Student: How does an antibody grip a site where oily side chains sit among both positive and negative charges, spread across helices and loops? The target is a tail assembly chaperone E/41/14-like protein from Actinomycetes, and the binder is an antibody Fv.

Target sequence: MLTLKITGDNGFDDEVTAKPRHVLLFERVSGIPFSQLEDGISMANLYQLGHLVMKMTHPDVTPMKLSEFEETFDVLPVGGEQEPDPGHAGA

Starting binder: VH: EVQLVQSGAEVKKPGESLKISCKGSGYTFTKHLMGWVRQMPGKGLEWMGDIRIAVSKVYYSEKFKVQVTISADKSISTAYLQWSSLKASDTAMYYCARLQYHKSWFIAYWGQGTLVTVSS VL: DIVMTQTPLSLSVTPGQPASISCRSSQSLLDIYFTLTLHWYLQKPGQSPQLLIYEASNRNEGVPDRFSGSGSGTDFTLKISRVEAEDVGVYYCMQTYDKPFTFGQGTKVEIK

Backbone model:
Amino acid sequence: MLTLKITGDNGFDDEVTAKPRHVLLFERVSGIPFSQLEDGISMANLYQLGHLVMKMTHPDVTPMKLSEFEETFDVLPVGGEQEPDPGHAGA
Amino acid sequence: EVQLVQSGAEVKKPGESLKISCKGSGYTFTKHLMGWVRQMPGKGLEWMGDIRIAVSKVYYSEKFKVQVTISADKSISTAYLQWSSLKASDTAMYYCARLQYHKSWFIAYWGQGTLVTVSS
Amino acid sequence: DIVMTQTPLSLSVTPGQPASISCRSSQSLLDIYFTLTLHWYLQKPGQSPQLLIYEASNRNEGVPDRFSGSGSGTDFTLKISRVEAEDVGVYYCMQTYDKPFTFGQGTKVEIK
Repeated sequence: MLTLKITGDNGFDDEVTAKPRHVLLFERVSGIPFSQLEDGISMANLYQLGHLVMKMTHPDVTPMKLSEFEETFDVLPVGGEQEPDPGHAGA
Repeated sequence: EVQLVQSGAEVKKPGESLKISCKGSGYTFTKHLMGWVRQMPGKGLEWMGDIRIAVSKVYYSEKFKVQVTISADKSISTAYLQWSSLKASDTAMYYCARLQYHKSWFIAYWGQGTLVTVSS
Repeated sequence: DIVMTQTPLSLSVTPGQPASISCRSSQSLLDIYFTLTLHWYLQKPGQSPQLLIYEASNRNEGVPDRFSGSGSGTDFTLKISRVEAEDVGVYYCMQTYDKPFTFGQGTKVEIK
């Protein structure tokens, strides 16, 4: 799963994780296979993925247009690791 | 259930100020946009503007930008539409509109409307 | 601003007959994520508007299946397969592709 660090001029500052269905939509709109994302993502594609994920998870703070999102938000990849599940082993 | 309850009808004279309200209940107020829609007598619907409540960011349609103020009070889940100086041409029905997101924003719920009458 | 043009502006229908309302936008309403950002509302006499169809073709909860929406890009249609007395009122299309959000002029539907 892909996790992105997203900060916005409006004060948004959080990590968001792309769900499999978000990645599927990204593949369809961008034409870029998921396997290619694991090899390295261009800045343009990173921002497009970030915008898509933000629209789906935080629509209340996300610009409607990709161009406005690109101008007002910063998107950084956070390694390919998932968050540990601290409670799973102790259940 | 989601409810939008607007303040009551107003009869005003030109030059007077006015602030009308829209109280939302039955949902997380900060997770949605709230818009204002004008309907002049016998006319269609016009988007006046909206507020992104989570960040208190307001958009105004150009026609209304200098004529009204849109605001909200998160602590009482209430949005406001305000005039500093009413004109006779402000006579209309005003609806608050709660936007909902699926893959785009759309109006899912409307307030009952506030009739504002401005006459000499 | 995106101009929304409805036709016809008035429609008189015999009960039980179909009705069709057209909405045309001055530019495509298909966003970059392939969502059609066109919605339909009904304002019954003396009432607030109510949502019928969102994103071109999705019926809102509680809306009868005699209402259907379709369209692509700039041309959208609302169909009522069999008009009933409760369907009278003014129908509006609305775009949320870009701000300001804009409505069509409205189509008044009456029973003859």

Tutor: It has to cover nonpolar surface without stranding charged or polar groups away from water. Every structure here is computed, and each mutation's effect is inferred from those models rather than measured. HC and LC mark the binder's heavy and light chains, and residues without either label belong to the target. Numbering runs sequentially along each chain. Each design is built on, and compared with, the best so far, which we call the template.

Student: Take HC tyrosine 101 to phenylalanine with LC isoleucine 32 to glutamate. Is that predicted to improve on the start?

Tutor: Yes, it is an improvement, and both mutations enter the template. In CDR-H3, HC Phe101 keeps the tyrosine's packing against the target's Lys55 and Pro59 and adds Met56. In CDR-L1, LC Ile32 rests against Leu66, whereas the glutamate hydrogen bonds to that residue's backbone. LC Asp98 loses its salt bridge to Lys65. The less polar ring or the new hydrogen bond could outweigh that loss, but their effects cannot be separated.

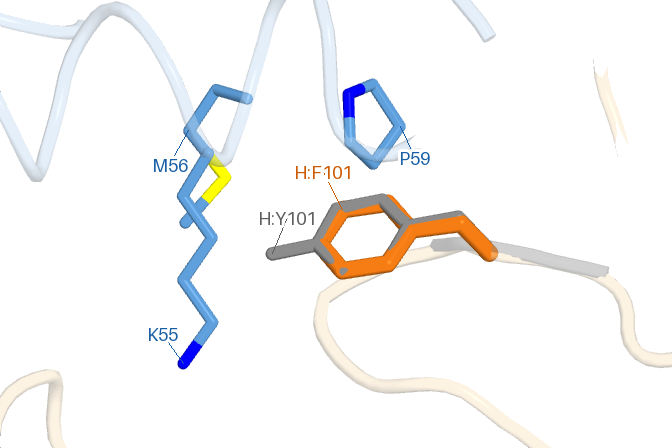
HC tyrosine 101 to phenylalanine, with the old side chain gray, the new one orange, and target Lys55, Met56 and Pro59 blue. Throughout, dashed lines are the polar contacts of just the one model drawn; the discussion ignores those that don't recur across predictions.

Student: After LC threonine 96 to methionine, is binding expected to be worse than the template's?

Tutor: Yes, it is predicted to be worse, so the threonine stays. Either side chain at this CDR-L3 position only grazes Met64, and LC Lys99 now loses its packing on that residue. The longer methionine may disturb the loop while adding no useful contact.

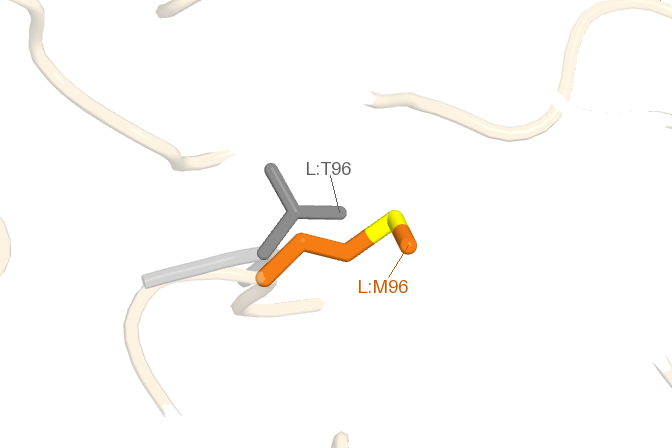
LC threonine 96 to methionine, with no target residue near enough to be drawn.

Student: Does HC tryptophan 105 to valine, with LC aspartate 31 to tryptophan, represent an improvement?

Tutor: No, the prediction is a large regression, and neither is kept. In the template, HC Trp105 of CDR-H3 lies against Pro59 and Asp60, while LC Asp31 of CDR-L1 forms a salt bridge with Lys55. The variant cannot be placed reliably on the target. Losing the broad ring, the charge pair or both could be responsible.

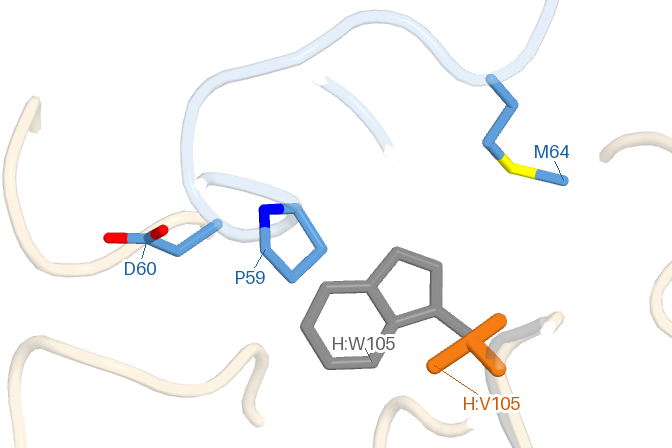
HC tryptophan 105 to valine, overlaid on the template's pose beside target Pro59, Asp60 and Met64.

Student: Rate LC phenylalanine 101 to histidine: helps, hurts, or neutral?

Tutor: It hurts predicted binding, so the template stands. LC Phe101 in CDR-L3 packs against Met64, and a smaller, more polar ring is probably a poorer partner for methionine. The variant's pose is too uncertain to show what the histidine touches.

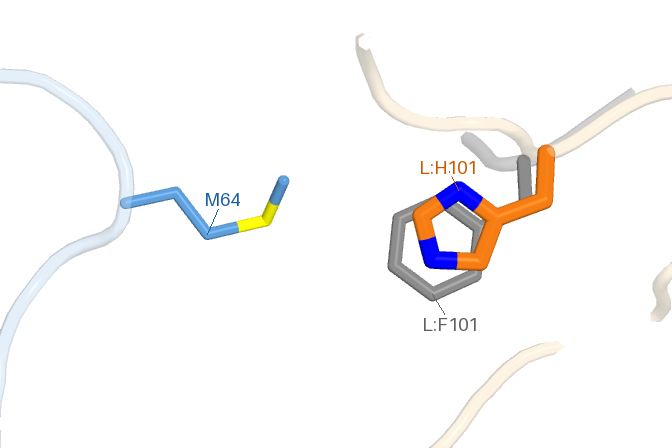
LC phenylalanine 101 to histidine, beside target Met64.

Student: Is HC arginine 52 to tyrosine predicted to improve on the template?

Tutor: Yes, by a large margin, and it becomes the template. This CDR-H2 arginine hydrogen bonds to the backbone of Pro59, Asp60 and Thr62; the tyrosine instead lies against Asp60. Elsewhere, HC Tyr59 gains packing and a hydrogen bond with Glu68, and HC Trp105 reaches Met64, although LC Tyr33 stops packing against His51. The ring may let the neighbouring heavy chain residues settle more closely onto the target.

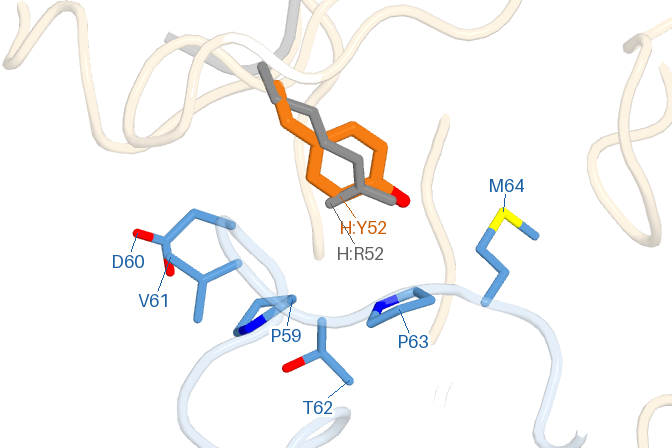
HC arginine 52 to tyrosine, beside the target stretch from Pro59 to Met64.

Student: With LC tyrosine 97 to asparagine, is this expected to be a worse binder?

Tutor: No, it is predicted to bind better, and the mutation carries forward. The CDR-L3 tyrosine hardly reaches Met64, whereas the asparagine makes a backbone hydrogen bond with Lys65. Relative to the template, LC Asp31 gains a salt bridge to Lys55, LC Glu32 gains a hydrogen bond to the Leu66 backbone, and LC Tyr33 trades Leu25 for Val29. Removing an underused ring may help the light chain seat itself.

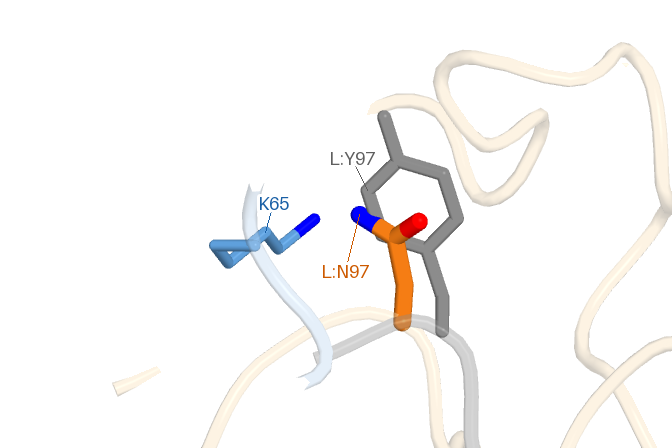
LC tyrosine 97 to asparagine, beside target Lys65.

Student: Do LC phenylalanine 34 to leucine and LC asparagine 97 to aspartate together improve predicted binding?

Tutor: Yes, the model favors them, and both join the template. In CDR-L1, LC Leu34 keeps the phenylalanine's contact with Val29 but gives up Arg28. LC Asp97 retains the backbone hydrogen bond and adds a salt bridge with Lys65, while LC Glu32 gains packing on Leu66. An acid facing a lysine makes chemical sense, though either mutation could supply the gain.

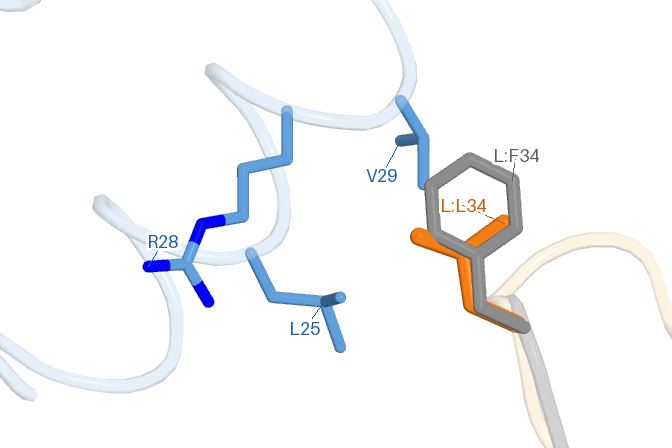
LC phenylalanine 34 to leucine, beside target Leu25, Arg28 and Val29.

Student: How would you rate HC tryptophan 105 to leucine with LC tyrosine 33 to valine?

Tutor: The pair hurts badly in the prediction and is dropped. HC Trp105 covers Pro59, Asp60 and Met64. LC Tyr33, in CDR-L1, nestles among the helical residues Val29, His51, Leu52 and Lys55 and hydrogen bonds to His51. No dependable pose emerges for the variant, but smaller aliphatic side chains probably cannot cover what those rings do.

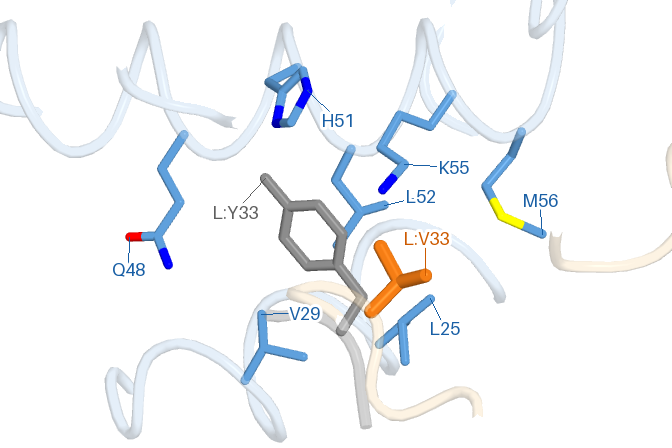
LC tyrosine 33 to valine, among target residues including Val29, His51, Leu52 and Lys55.

Student: Is HC lysine 31 to asparagine expected to be an advance on the template?

Tutor: No, it is a long step backward, so the lysine stays. HC Lys31 in CDR-H1 forms a salt bridge with Asp60, which neutral asparagine cannot reproduce. The variant's placement is uncertain, but so large an effect from a single mutation suggests that the charge pair matters.

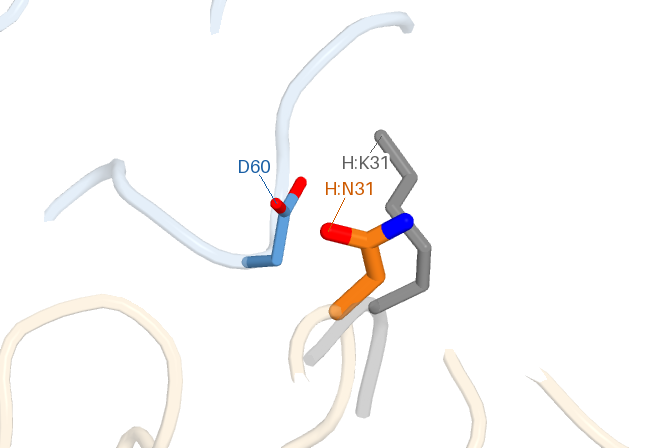
HC lysine 31 to asparagine, overlaid on the template's pose beside target Asp60.

Student: After HC tyrosine 59 to aspartate and LC aspartate 98 to glycine, is modelled binding worse?

Tutor: No, predicted binding is about the same, and the template is unchanged. In CDR-H2, HC Tyr59's packing and hydrogen bond with Glu68 disappear, and the aspartate finds no consistent partner. In CDR-L3, LC Asp98 rests on Lys65, while the glycine merely brushes Met64. The contacts do not explain why these losses cost so little; they may be dispensable, or the mutations may offset each other.

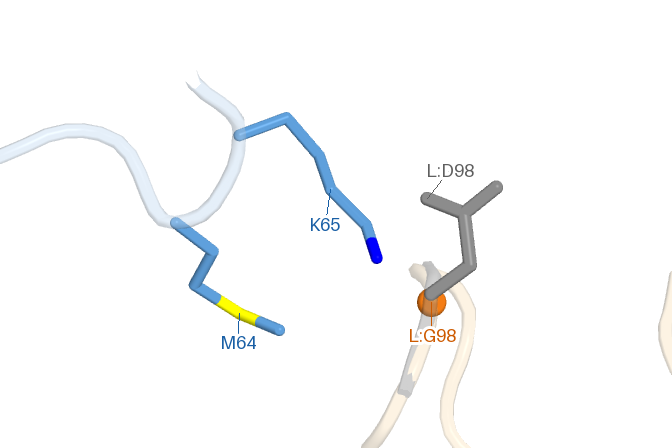
LC aspartate 98 to glycine, beside target Met64 and Lys65.

Student: Does HC lysine 31 to histidine, with HC tryptophan 105 to methionine, represent an improvement?

Tutor: No, it is a large computed regression, and both are discarded. HC His31 only skims Asp60, without the lysine's salt bridge, and HC Met105 holds Pro59 and Asp60 but misses Met64. HC Val55 loses Asn10 and Val61, and HC Tyr59 loses its hydrogen bond to Glu68. New contacts from HC Tyr52 to Val61 and from LC Tyr33 to the Leu52 backbone do not compensate. Histidine is mostly uncharged and methionine is narrower than tryptophan, so either could be at fault.

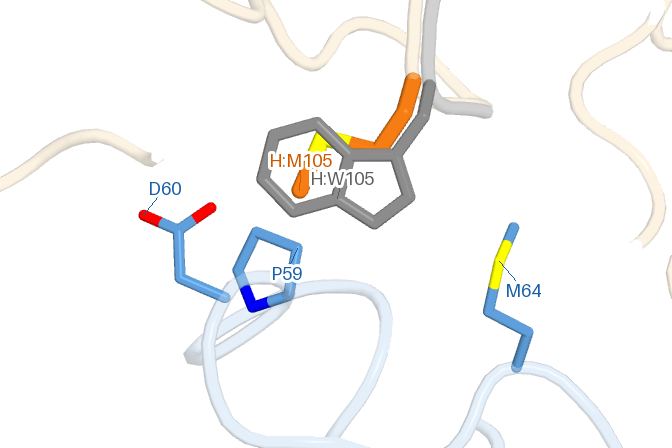
HC tryptophan 105 to methionine, beside target Pro59, Asp60 and Met64.

Student: Rate HC histidine 32 to tyrosine with HC tyrosine 52 to asparagine: helpful, harmful, or neutral?

Tutor: Very harmful, as modelled, so the template stands. HC His32 in CDR-H1 has only a glancing contact with Asp60, and its replacement makes no stable one. HC Asn52 exchanges ring packing on Asp60 for a hydrogen bond to its backbone. The HC Lys31 salt bridge also goes, as does HC Val55's packing on Asn10 and Val61, suggesting that the surrounding patch loosens.

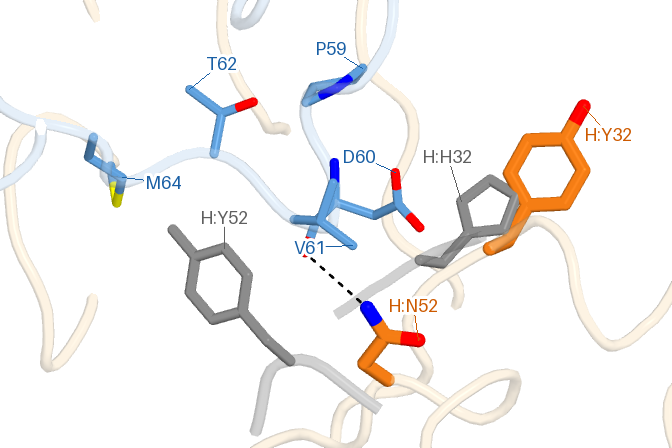
HC tyrosine 52 to asparagine and HC histidine 32 to tyrosine, near target Pro59 to Thr62 and Met64.

Student: Is HC phenylalanine 101 to aspartate, with LC threonine 96 to isoleucine, predicted to improve on the template?

Tutor: No, it is a big step backward, and neither is kept. HC Phe101 covers Lys55, Met56 and Pro59, while LC Thr96 scarcely meets Met64. The variant has no trustworthy pose. A small acid probably suits that largely nonpolar contact poorly, though the isoleucine may share the blame.

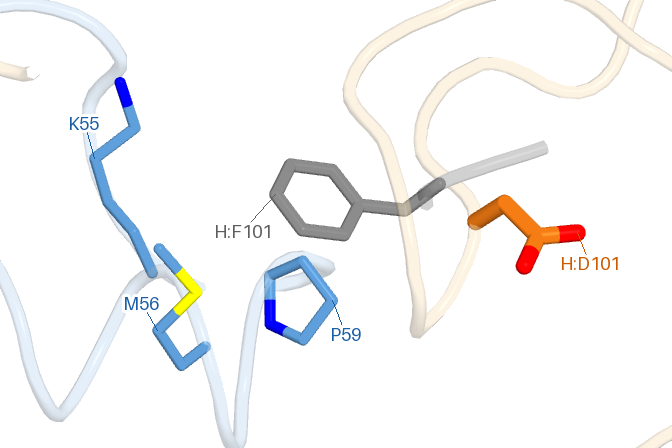
HC phenylalanine 101 to aspartate, beside target Lys55, Met56 and Pro59.

Student: Is predicted binding worse after HC tyrosine 52 to lysine?

Tutor: Yes, it is computed to be worse, so the tyrosine stays. The lysine hydrogen bonds to the Thr62 backbone instead of packing against Asp60. HC Lys57 gains a salt bridge with Glu68, but HC Tyr59 loses its hold there and HC Lys31 loses its bridge to Asp60. Arginine, asparagine and lysine all bond to this target loop's backbone in designs that trail their tyrosine counterparts, so the ring's fit seems to matter more.

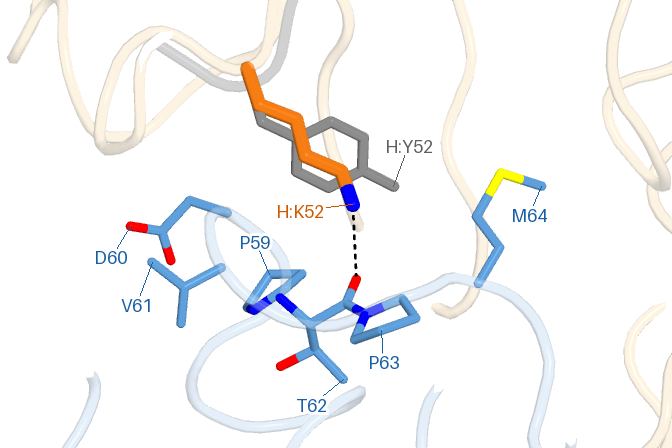
HC tyrosine 52 to lysine, beside the target stretch from Pro59 to Met64.

Student: Does HC lysine 31 to aspartate, with LC aspartate 97 to glutamine, represent an improvement?

Tutor: No, it is a large predicted regression, and both are dropped. HC Asp31 puts a negative charge beside Asp60, turning a salt bridge into likely repulsion. LC Gln97 loses both the salt bridge and the backbone hydrogen bond with Lys65, and LC Glu32 stops packing against Leu66. Two charge pairs go at once, so their shares are unclear.

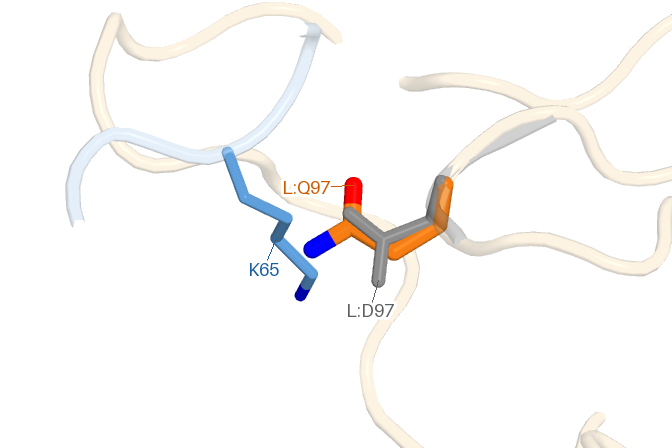
LC aspartate 97 to glutamine, beside target Lys65.

Student: Rate LC tyrosine 33 to phenylalanine: helps, hurts, or neutral?

Tutor: It hurts in the prediction, so the tyrosine remains. The ring still lies against His51, Leu52 and Lys55, exchanging Val29 for Met56, but the hydrogen bond to His51 is gone. LC Glu32 also loses its packing on Leu66. The hydroxyl probably helps position this loop.

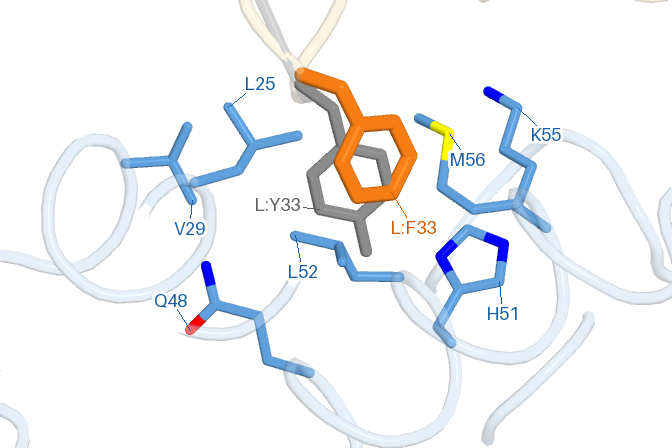
LC tyrosine 33 to phenylalanine, among target residues including Val29, His51, Leu52, Lys55 and Met56.

Student: Is LC glutamate 32 to tryptophan predicted to beat the template?

Tutor: No, it falls far behind and is discarded. The glutamate rests against Leu66 and hydrogen bonds to its backbone; the tryptophan lies against Gln48 instead, and LC Tyr33 loses Val29. The bulky ring may be unable to fit where the glutamate does.

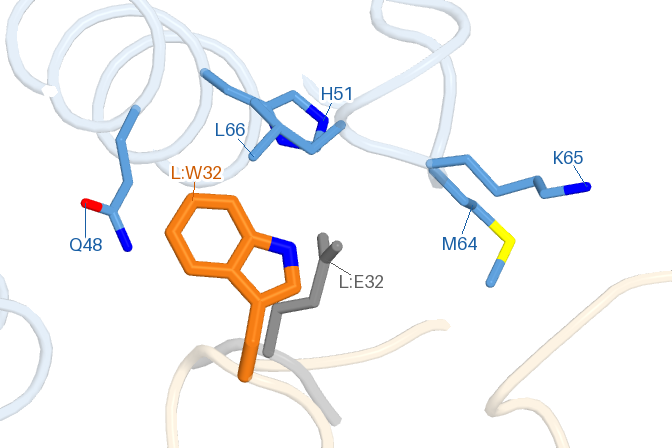
LC glutamate 32 to tryptophan, near target Gln48, His51, Met64, Lys65 and Leu66.

Student: After HC valine 55 to isoleucine and LC aspartate 97 to asparagine, is binding expected to be worse?

Tutor: No, it is predicted to be about the same, and the template stands. In CDR-H2, HC Ile55 keeps the valine's contacts with Asn10 and Val61. LC Asn97 loses the aspartate's hydrogen bond and salt bridge with Lys65, and HC Tyr59 stops packing against Glu68. However, LC Asp98 now pairs with Lys65, which may compensate.

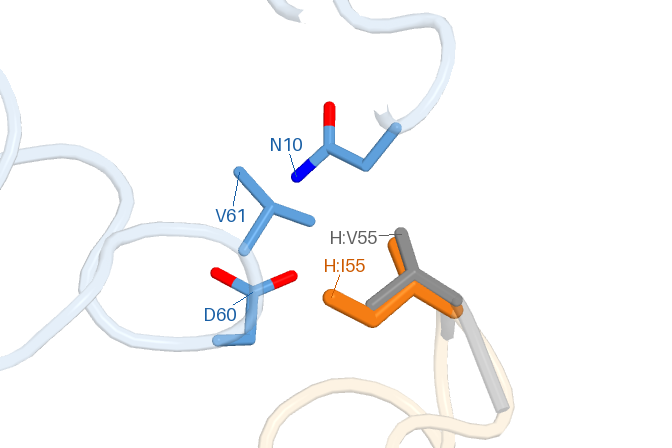
HC valine 55 to isoleucine, beside target Asn10, Asp60 and Val61.

Student: Which design is best overall?

Tutor: The current template, which has a confidently modelled interface and is predicted to bind far better than the start. It carries HC arginine 52 to tyrosine, HC tyrosine 101 to phenylalanine, LC isoleucine 32 to glutamate, LC phenylalanine 34 to leucine and LC tyrosine 97 to aspartate.

Final binder: VH: EVQLVQSGAEVKKPGESLKISCKGSGYTFTKHLMGWVRQMPGKGLEWMGDIYIAVSKVYYSEKFKVQVTISADKSISTAYLQWSSLKASDTAMYYCARLQFHKSWFIAYWGQGTLVTVSS VL: DIVMTQTPLSLSVTPGQPASISCRSSQSLLDEYLTLTLHWYLQKPGQSPQLLIYEASNRNEGVPDRFSGSGSGTDFTLKISRVEAEDVGVYYCMQTDDKPFTFGQGTKVEIK

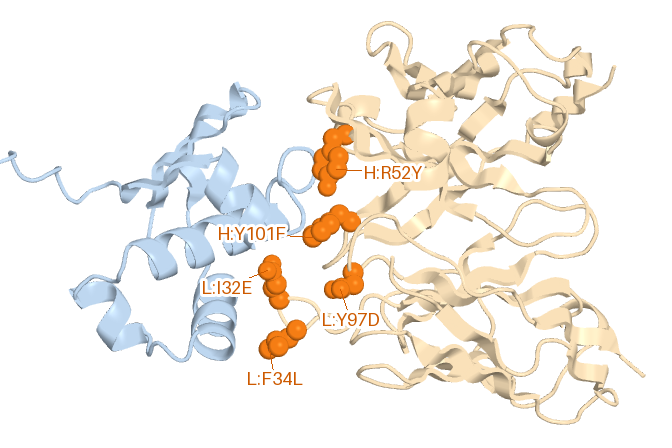
The whole final complex, with the target pale blue, the binder pale orange, and side chains that differ from the start as orange spheres.

Student: So what does this target want from a binder?

Tutor: The predictions favor rings over the stretch from Lys55 to Met64: HC Tyr52, HC Phe101, HC Trp105 and LC Phe101. Against the helices, they favor LC Tyr33, hydroxyl included. Charges do best with opposite partners: HC Lys31 for Asp60, LC Asp31 for Lys55, and an acid at LC 97 or perhaps LC 98 for Lys65. LC Glu32 suits the Leu66 backbone, while modest aliphatic side chains serve at LC 34 and HC 55. The evidence is cleanest where single mutations isolate a position, as at HC 31, HC 52, LC 33 and LC 101.

The predictions disfavor swapping those rings for smaller or charged side chains, removing the positive charge facing Asp60, and adding bulk at LC 32 or LC 96. At HC 52, they prefer a well seated ring to extra hydrogen bonds with the target's backbone.